User: A lone tryptophan sits on a strand in the binding site of my target, an Amphi-Trp domain-containing protein from Thermodesulfobacteriota. What makes a minibinder suit this site?

Target: MAQEKVLFKSEEPKSLAEVADFLKTLAEKIVQGKITLRKGSEEITLAIPENVILEIKAEEKIKTSKTKYSLEIEIEWKEGETEGPLTLG

Starting binder: SFKRRKRRRRPDPNLMRLIIIFEDDGSLTVRAIRGGYYYEYGEFDIEGDSPFVQVQRRVFELARGVSTRAEFAEFFRRFGELFSEEKELLAQ

The predicted pose of the binder on its target:
């Protein structure tokens, strides 16, 4: 059975402008192949391989007082994955 | 209308996941996780017509076929632009 290990976690209120800035910065870091996540004294760097899996989930949660909506974006890859075409020596 | 999640879970100890969750109340969650489960498909199963739902729908369409790091970067860039363009509607 696989075990989950949380390497970094943050949950913060953000204005729409702050979310837009976050997404722009994330795009720039993905192109560079490396993302550093920081909050307070916590920091982790993720190496992003050439190919990743994008998963998206849009949810509607109906509550007694209101309906809440969320958009989840997940970037997945396997650590240590070898990239490049098959070659024969 | 159909309000259900479909998930396929495949445990993998070498899986790396960067998870970003944006909620209509303005909450942004970021998690980096090693191991655990895949969700193997995108799912859009929402009935509403609120401005947030409109943005979600457009983001879902932008994500089709994305598989490379360069395509991912372009996806996030366009997503950010969409948010900036729709901010007045989202503030309602």
């Amino acid at each position: 059975m696989a075990q989950e290990k949380v390497l970094f976690k943050s949950e913060e209120p953000k204005s729409l402008a702050e979310v837009a800035d976050f997404l722009k910065t994330l795009a720039e870091k993905i192109v560079q192949g490396k993302i550093t996540l920081r909050k307070g004294s916590e920091e982790i760097t993720l190496a992003i391989p050439e190919n990743v899996i994008l998963e998206i989930k849009a949810e509607e949660k109906i509550k007694t007082s209101k309906t809440k909506y969320s958009l989840e974006i997940e970037i997945e890859w396997k650590e240590g994955e070898t990239e490049g075409p098959l070659t024969l020596g | 209308s159909f309000k259900r999640r479909k998930r396929r879970r495949r445990p993998d100890p070498n899986l790396m996941r960067l998870i970003i969750i944006f909620e209509d109340d303005g909450s942004l969650t970021v998690r980096a996780i090693r191991g655990g489960y895949y969700y193997e498909y995108g799912e859009f199963d929402i009935e509403g017509d609120s401005p947030f739902v409109q943005v979600q729908r457009r983001v879902f369409e932008l994500a089709r076929g994305v598989s490379t790091r360069a395509e991912f970067a372009e996806f996030f860039r366009r997503f950010g632009e969409l948010f900036s363009e729709e901010k007045e509607l989202l503030a309602q």

Advisor: The binder pairs its strands with the target's, including the one bearing that tryptophan, and lays helices against hydrophobic side chains. All structures and binding effects here are computed, and only experiments could confirm them. Each round is compared with the reference, the best design so far.

User: What do I19T and I33V do?

Advisor: They are predicted to be tolerated, without advantage. Binder T19 still touches target E72 and trades packing against E74 for a hydrogen bond. Binder V33 keeps target E4 and adds V6. The start remains the reference.

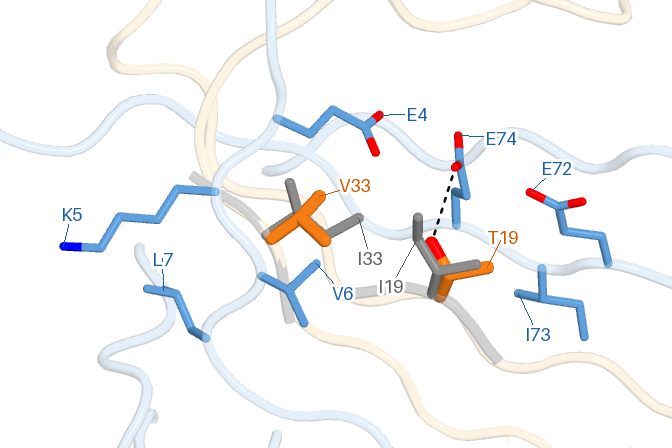
I19T and I33V near target E4, V6, E72 and E74, with old side chains gray, new ones orange and target residues blue. Here and below, any dashes link polar atoms that lie close in one sampled model; a bond that most other predictions lack is treated as absent in the text.

User: And I21T with I46V?

Advisor: Predicted binding is about the same, so neither is kept. Binder position 21 loosens its contact with target E72, while position 46 retains target Y69 but leaves A58, E59 and E60.

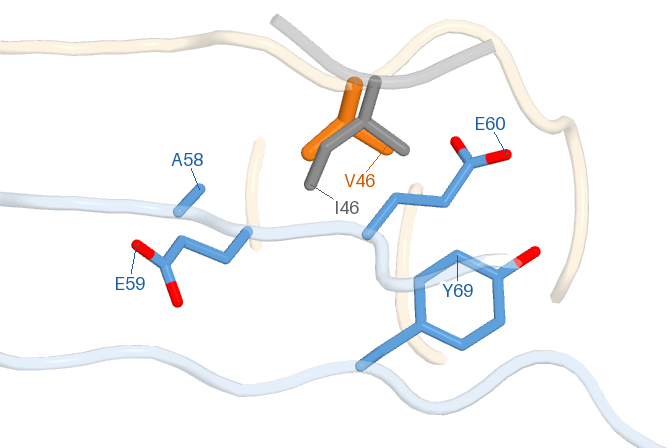
I46V beside target A58, E59, E60 and Y69.

User: What if I46V comes with F22I?

Advisor: This variant is predicted to bind more tightly and becomes the reference. Binder I22 keeps the contact with target V19 and the backbone hydrogen bond to L71, and adds L23. Here binder V46 retains all of isoleucine's partners. A branched aliphatic chain at 22 may fit the target helix better than a ring, though that edit is not tested alone.

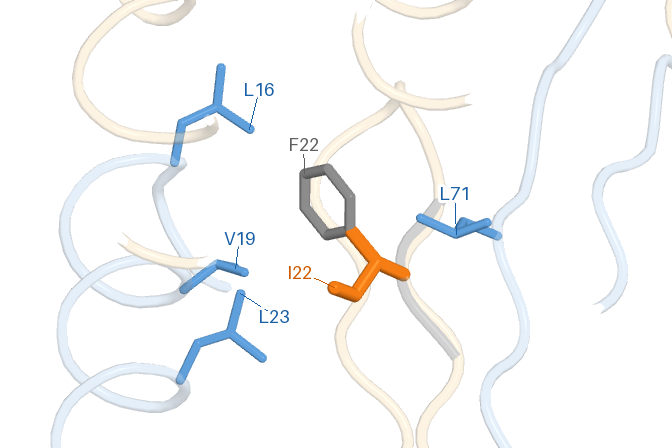
F22I among target L16, V19, L23 and L71.

User: How about I22M and F72R?

Advisor: They are predicted to be severely damaging and are dropped. Binder M22 exchanges target L23 for packing against L71 and I73. Binder R72 hydrogen-bonds to the backbone of target V52 but loses phenylalanine's contacts with L54 and I75. Placing a charge in this hydrophobic patch is a plausible cost.

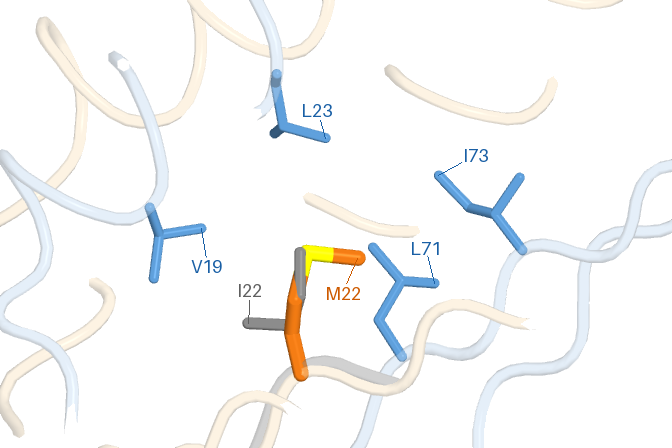
I22M with target V19, L23, L71 and I73.

User: What follows from D24P and F60L?

Advisor: The design is predicted to bind more weakly, so the reference stands. Binder P24 loses aspartate's hydrogen bonds to target Y69 and its contact with K68; proline has no backbone NH to donate. Binder L60 holds target I56 but no longer reaches K57 or A58. Either edit could be responsible.

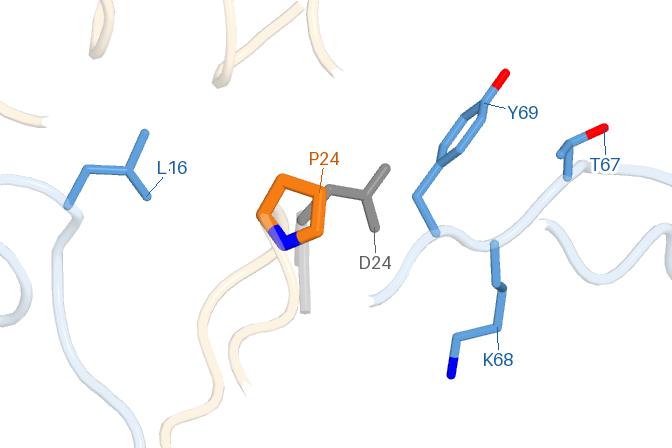
D24P near target T67, K68 and Y69.

User: And E43V with F52Y?

Advisor: The pair is predicted to be damaging and is set aside. Binder Y52 adds target A58 to its contacts, but position 43 loses its backbone hydrogen bonds to target I56 and A58. Valine has the same backbone groups, so the strand probably shifts.

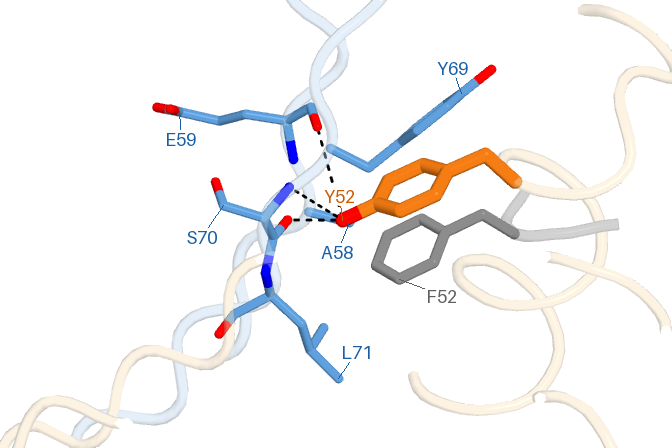
F52Y near target A58, Y69 and S70, with the old binder laid onto the new pose.

User: What about D24L and E40F?

Advisor: Weaker binding is predicted, and neither carries forward. Binder L24 keeps backbone pairing with target Y69 but loses aspartate's additional hydrogen bond and the K68 contact. Binder position 40 loses its hydrogen bond to target E55. Both replacements of D24 hint that its small polar side chain matters, though neither comes alone.

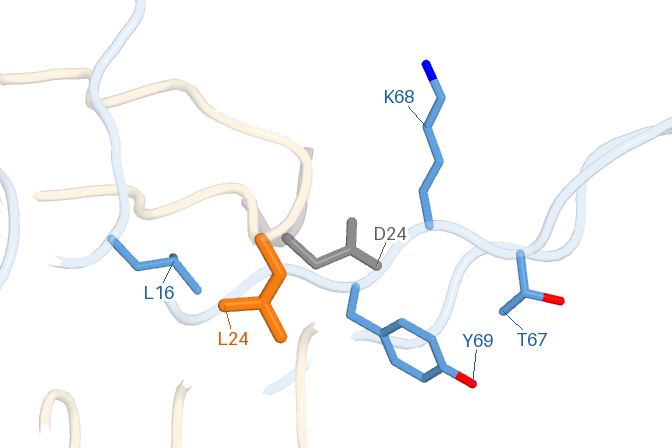
D24L beside target T67, K68 and Y69.

User: How do I33W and F76R fare?

Advisor: This variant is predicted to bind far more weakly and is dropped. Binder F76 nestles among target L23, L26, A27, I30, I73 and I75, whereas arginine meets only A27 and E28, probably leaving a hydrophobic pocket unfilled. Binder W33 also gives up packing against target E4 and V6, so the blame may be shared.

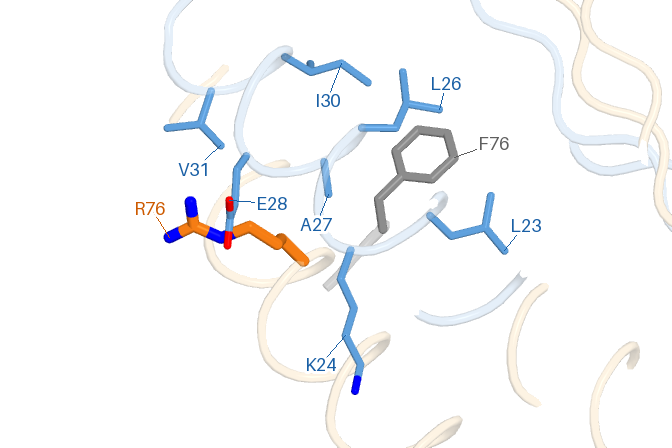
F76R with target L23, L26, A27, E28 and I30.

User: What do F72L and E86L do?

Advisor: Together they are predicted to be advantageous, and both enter the reference. Binder L72 keeps target V52, L54 and I75 and adds I30. Binder L86 reaches target L16, where glutamate had no lasting contact. Either may improve the hydrophobic fit along this binder helix.

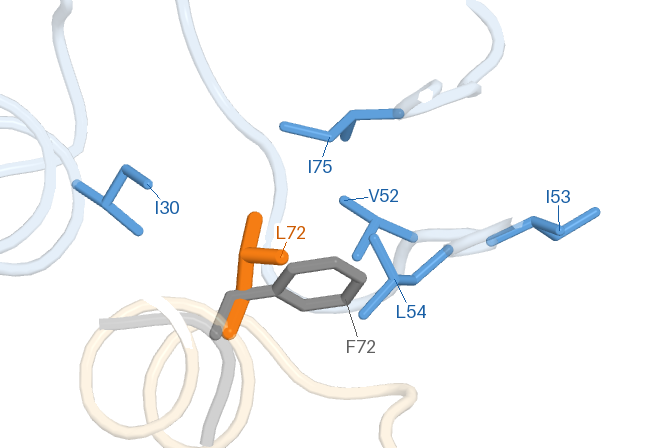
F72L among target I30, V52, L54 and I75.

User: And F79A with K87A?

Advisor: The result is predicted to bind more tightly, making it the new reference. Binder A79 gives up the ring's packing against target L23, L71 and I73, while position 87 still meets target L16 and A17. Binder F75 and F83 gain target I73 and L71, respectively. Relief of crowding is possible, but the contacts do not clearly explain the gain.

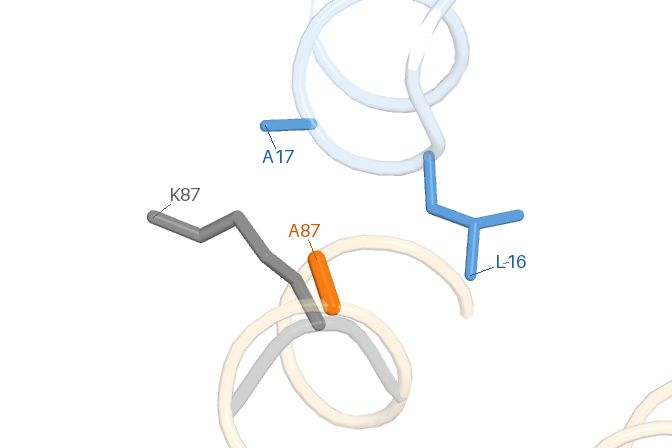
K87A beside target L16 and A17.

User: What about L15Y and G36M?

Advisor: They are predicted to be tolerated, leaving the reference as it is. Both positions previously only graze the target. Binder Y15 now hydrogen-bonds to target E76 and leans on W77, and binder M36 meets target E4, without evident benefit.

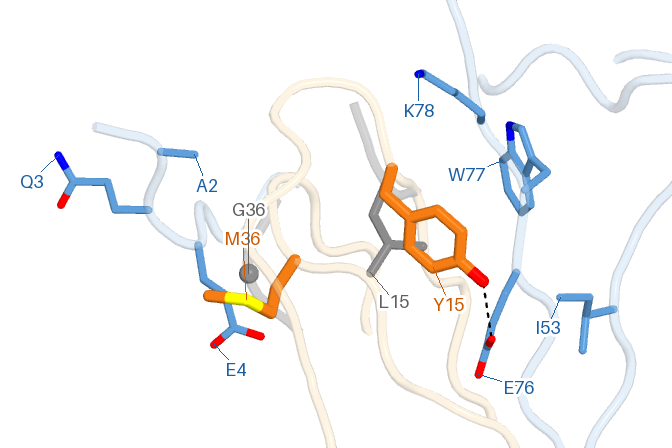
L15Y and G36M near target E4, E76 and W77.

User: R4V and V59I?

Advisor: Predicted binding hardly changes, and neither is kept. Binder position 4 has no persistent target contact either way, and binder I59 touches target L71 just as valine does.

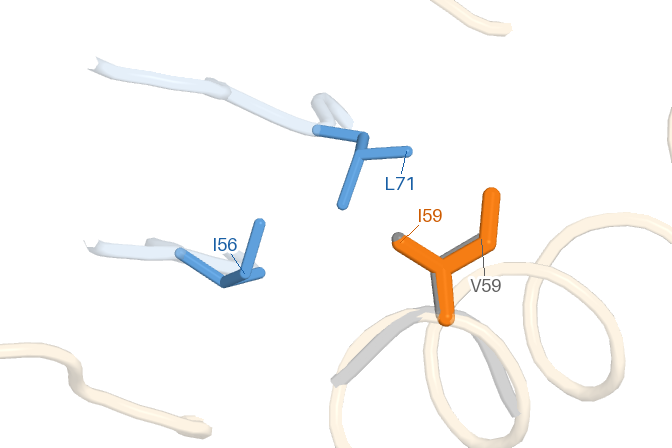
V59I with target I56 and L71.

User: How about R31L and Y38R?

Advisor: This round is predicted to be neutral, so the reference holds. Binder position 31 stays against target K9. Binder R38 replaces packing against target E76 with a salt bridge and touches I53, but repulsion from nearby target K78 may offset that.

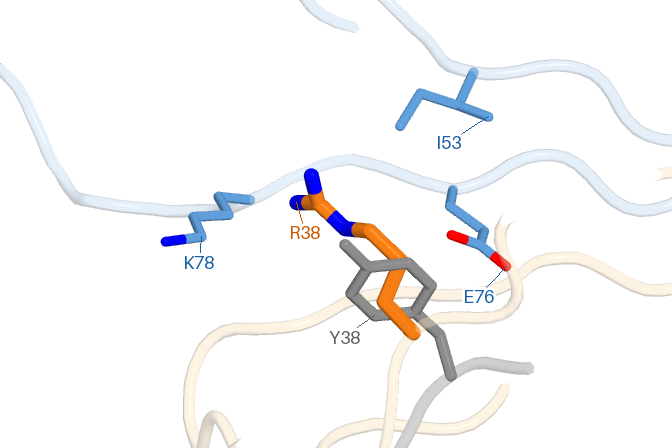
Y38R near target I53, E76 and K78.

User: And R69V with E81L?

Advisor: The pair is predicted to be tolerated but is not adopted. Binder V69 loses target G33, P49 and the hydrogen bond to I48, yet keeps backbone pairing with E50. Binder L81 sits more snugly against target K24 than glutamate does.

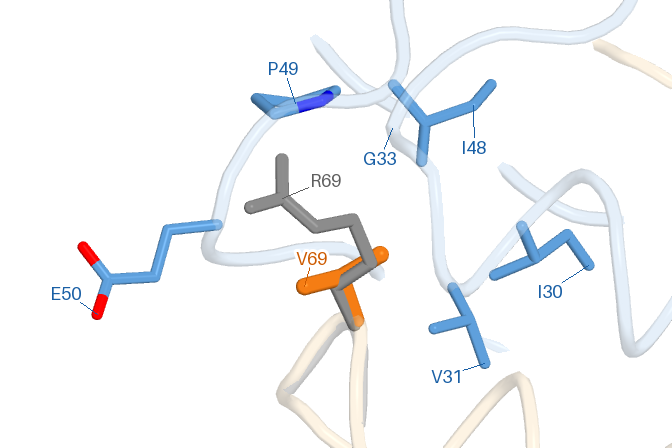
R69V beside target I30, I48, P49 and E50.

User: What happens with M16L and Y41Q?

Advisor: Similar binding is expected, so the reference stays. Binder position 16 loses target L7 but keeps E79 and its backbone bond to W77, which may matter more. Binder Q41 gives up tyrosine's contact with target K57.

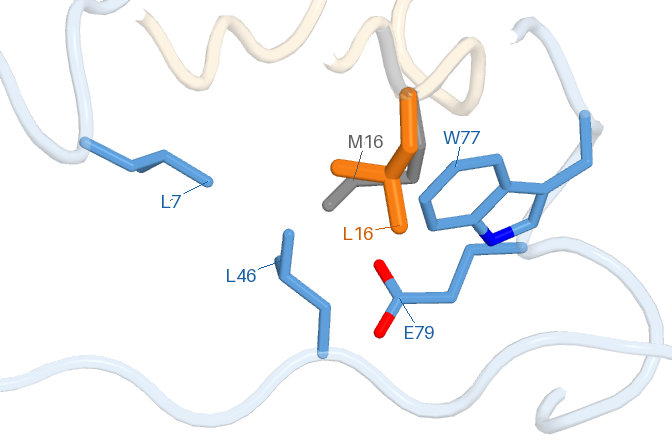
M16L with target L7, W77 and E79.

User: F76L and S84T?

Advisor: These are predicted to be tolerated, without displacing the reference. Binder L76 keeps only target L26 and A27, while binder T84 preserves serine's hydrogen bond to target K24. Set beside the arginine variant, this suggests that hydrophobicity at 76 matters more than the ring.

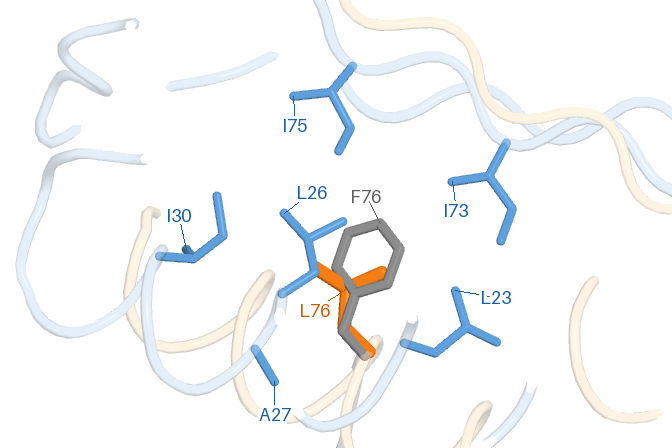
F76L among target L23, L26, A27 and I30.

User: What about D45L and F83Y?

Advisor: Predicted binding is essentially level, and both are left out. Binder L45 keeps backbone pairing with target A58 but loses it with E60. Binder Y83 covers the same target residues as phenylalanine.

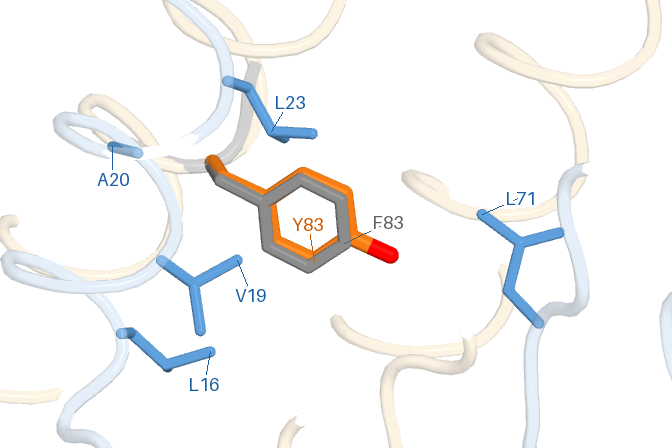
F83Y against target L16, V19, A20, L23 and L71.

User: And M16I with R69W?

Advisor: The variant is predicted to bind about as tightly, so the reference is unchanged. Binder I16 loses target L7, and binder W69 trades target G33, I48 and P49 for V31. Their backbone bonds to target W77 and E50 persist, which may explain why both positions accept substitutes.

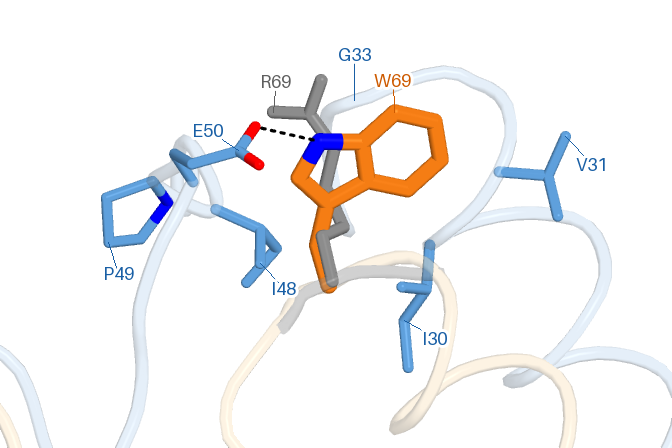
R69W near target I30, V31, I48 and E50.

User: Which design ranks best, and what does this target want?

Advisor: The best carries F22I, I46V, F72L, F79A, E86L and K87A, and is predicted to bind far more tightly than the start, with a confidently modelled interface.

Final binder: SFKRRKRRRRPDPNLMRLIIIIEDDGSLTVRAIRGGYYYEYGEFDVEGDSPFVQVQRRVFELARGVSTRAELAEFFRRAGELFSELAELLAQ

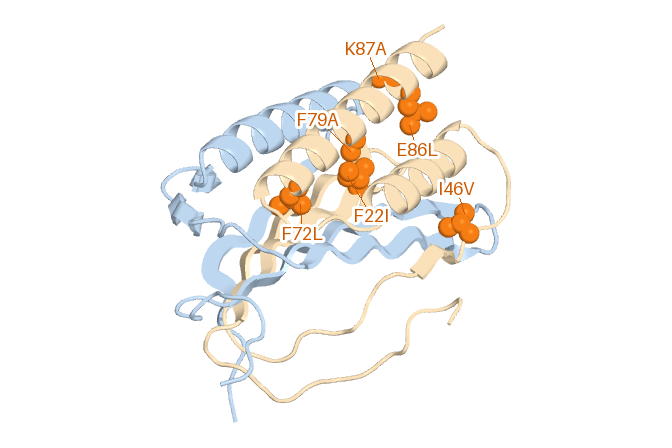
The whole final complex, with the target pale blue, the binder pale orange and side chains that differ from the start as orange spheres.

The predictions favor backbone pairing around a hydrophobic core. Binder residues 16 to 24 pair along target W77 to Y69, residues 28 to 34 along target E12 to K5, and residues 43 and 45 along target I56 to E60.

Within the core, they favor binder isoleucine at 22 against target V19 and L23, leucine at 72 against target I30 and L54, phenylalanine or leucine at 76, and an aromatic ring at 83. The best design also has valine at 46, alanine at 79, and leucine at 86 and alanine at 87 beside target L16. Extra contacts at binder 15, 36 and 38 bring no clear predicted gain.

The predictions argue against arginine at binder 72 or 76, replacing D24, and disturbing the pairing at 43, which weakens in every damaging round. Because the edits come in pairs, these preferences for single positions remain inferences.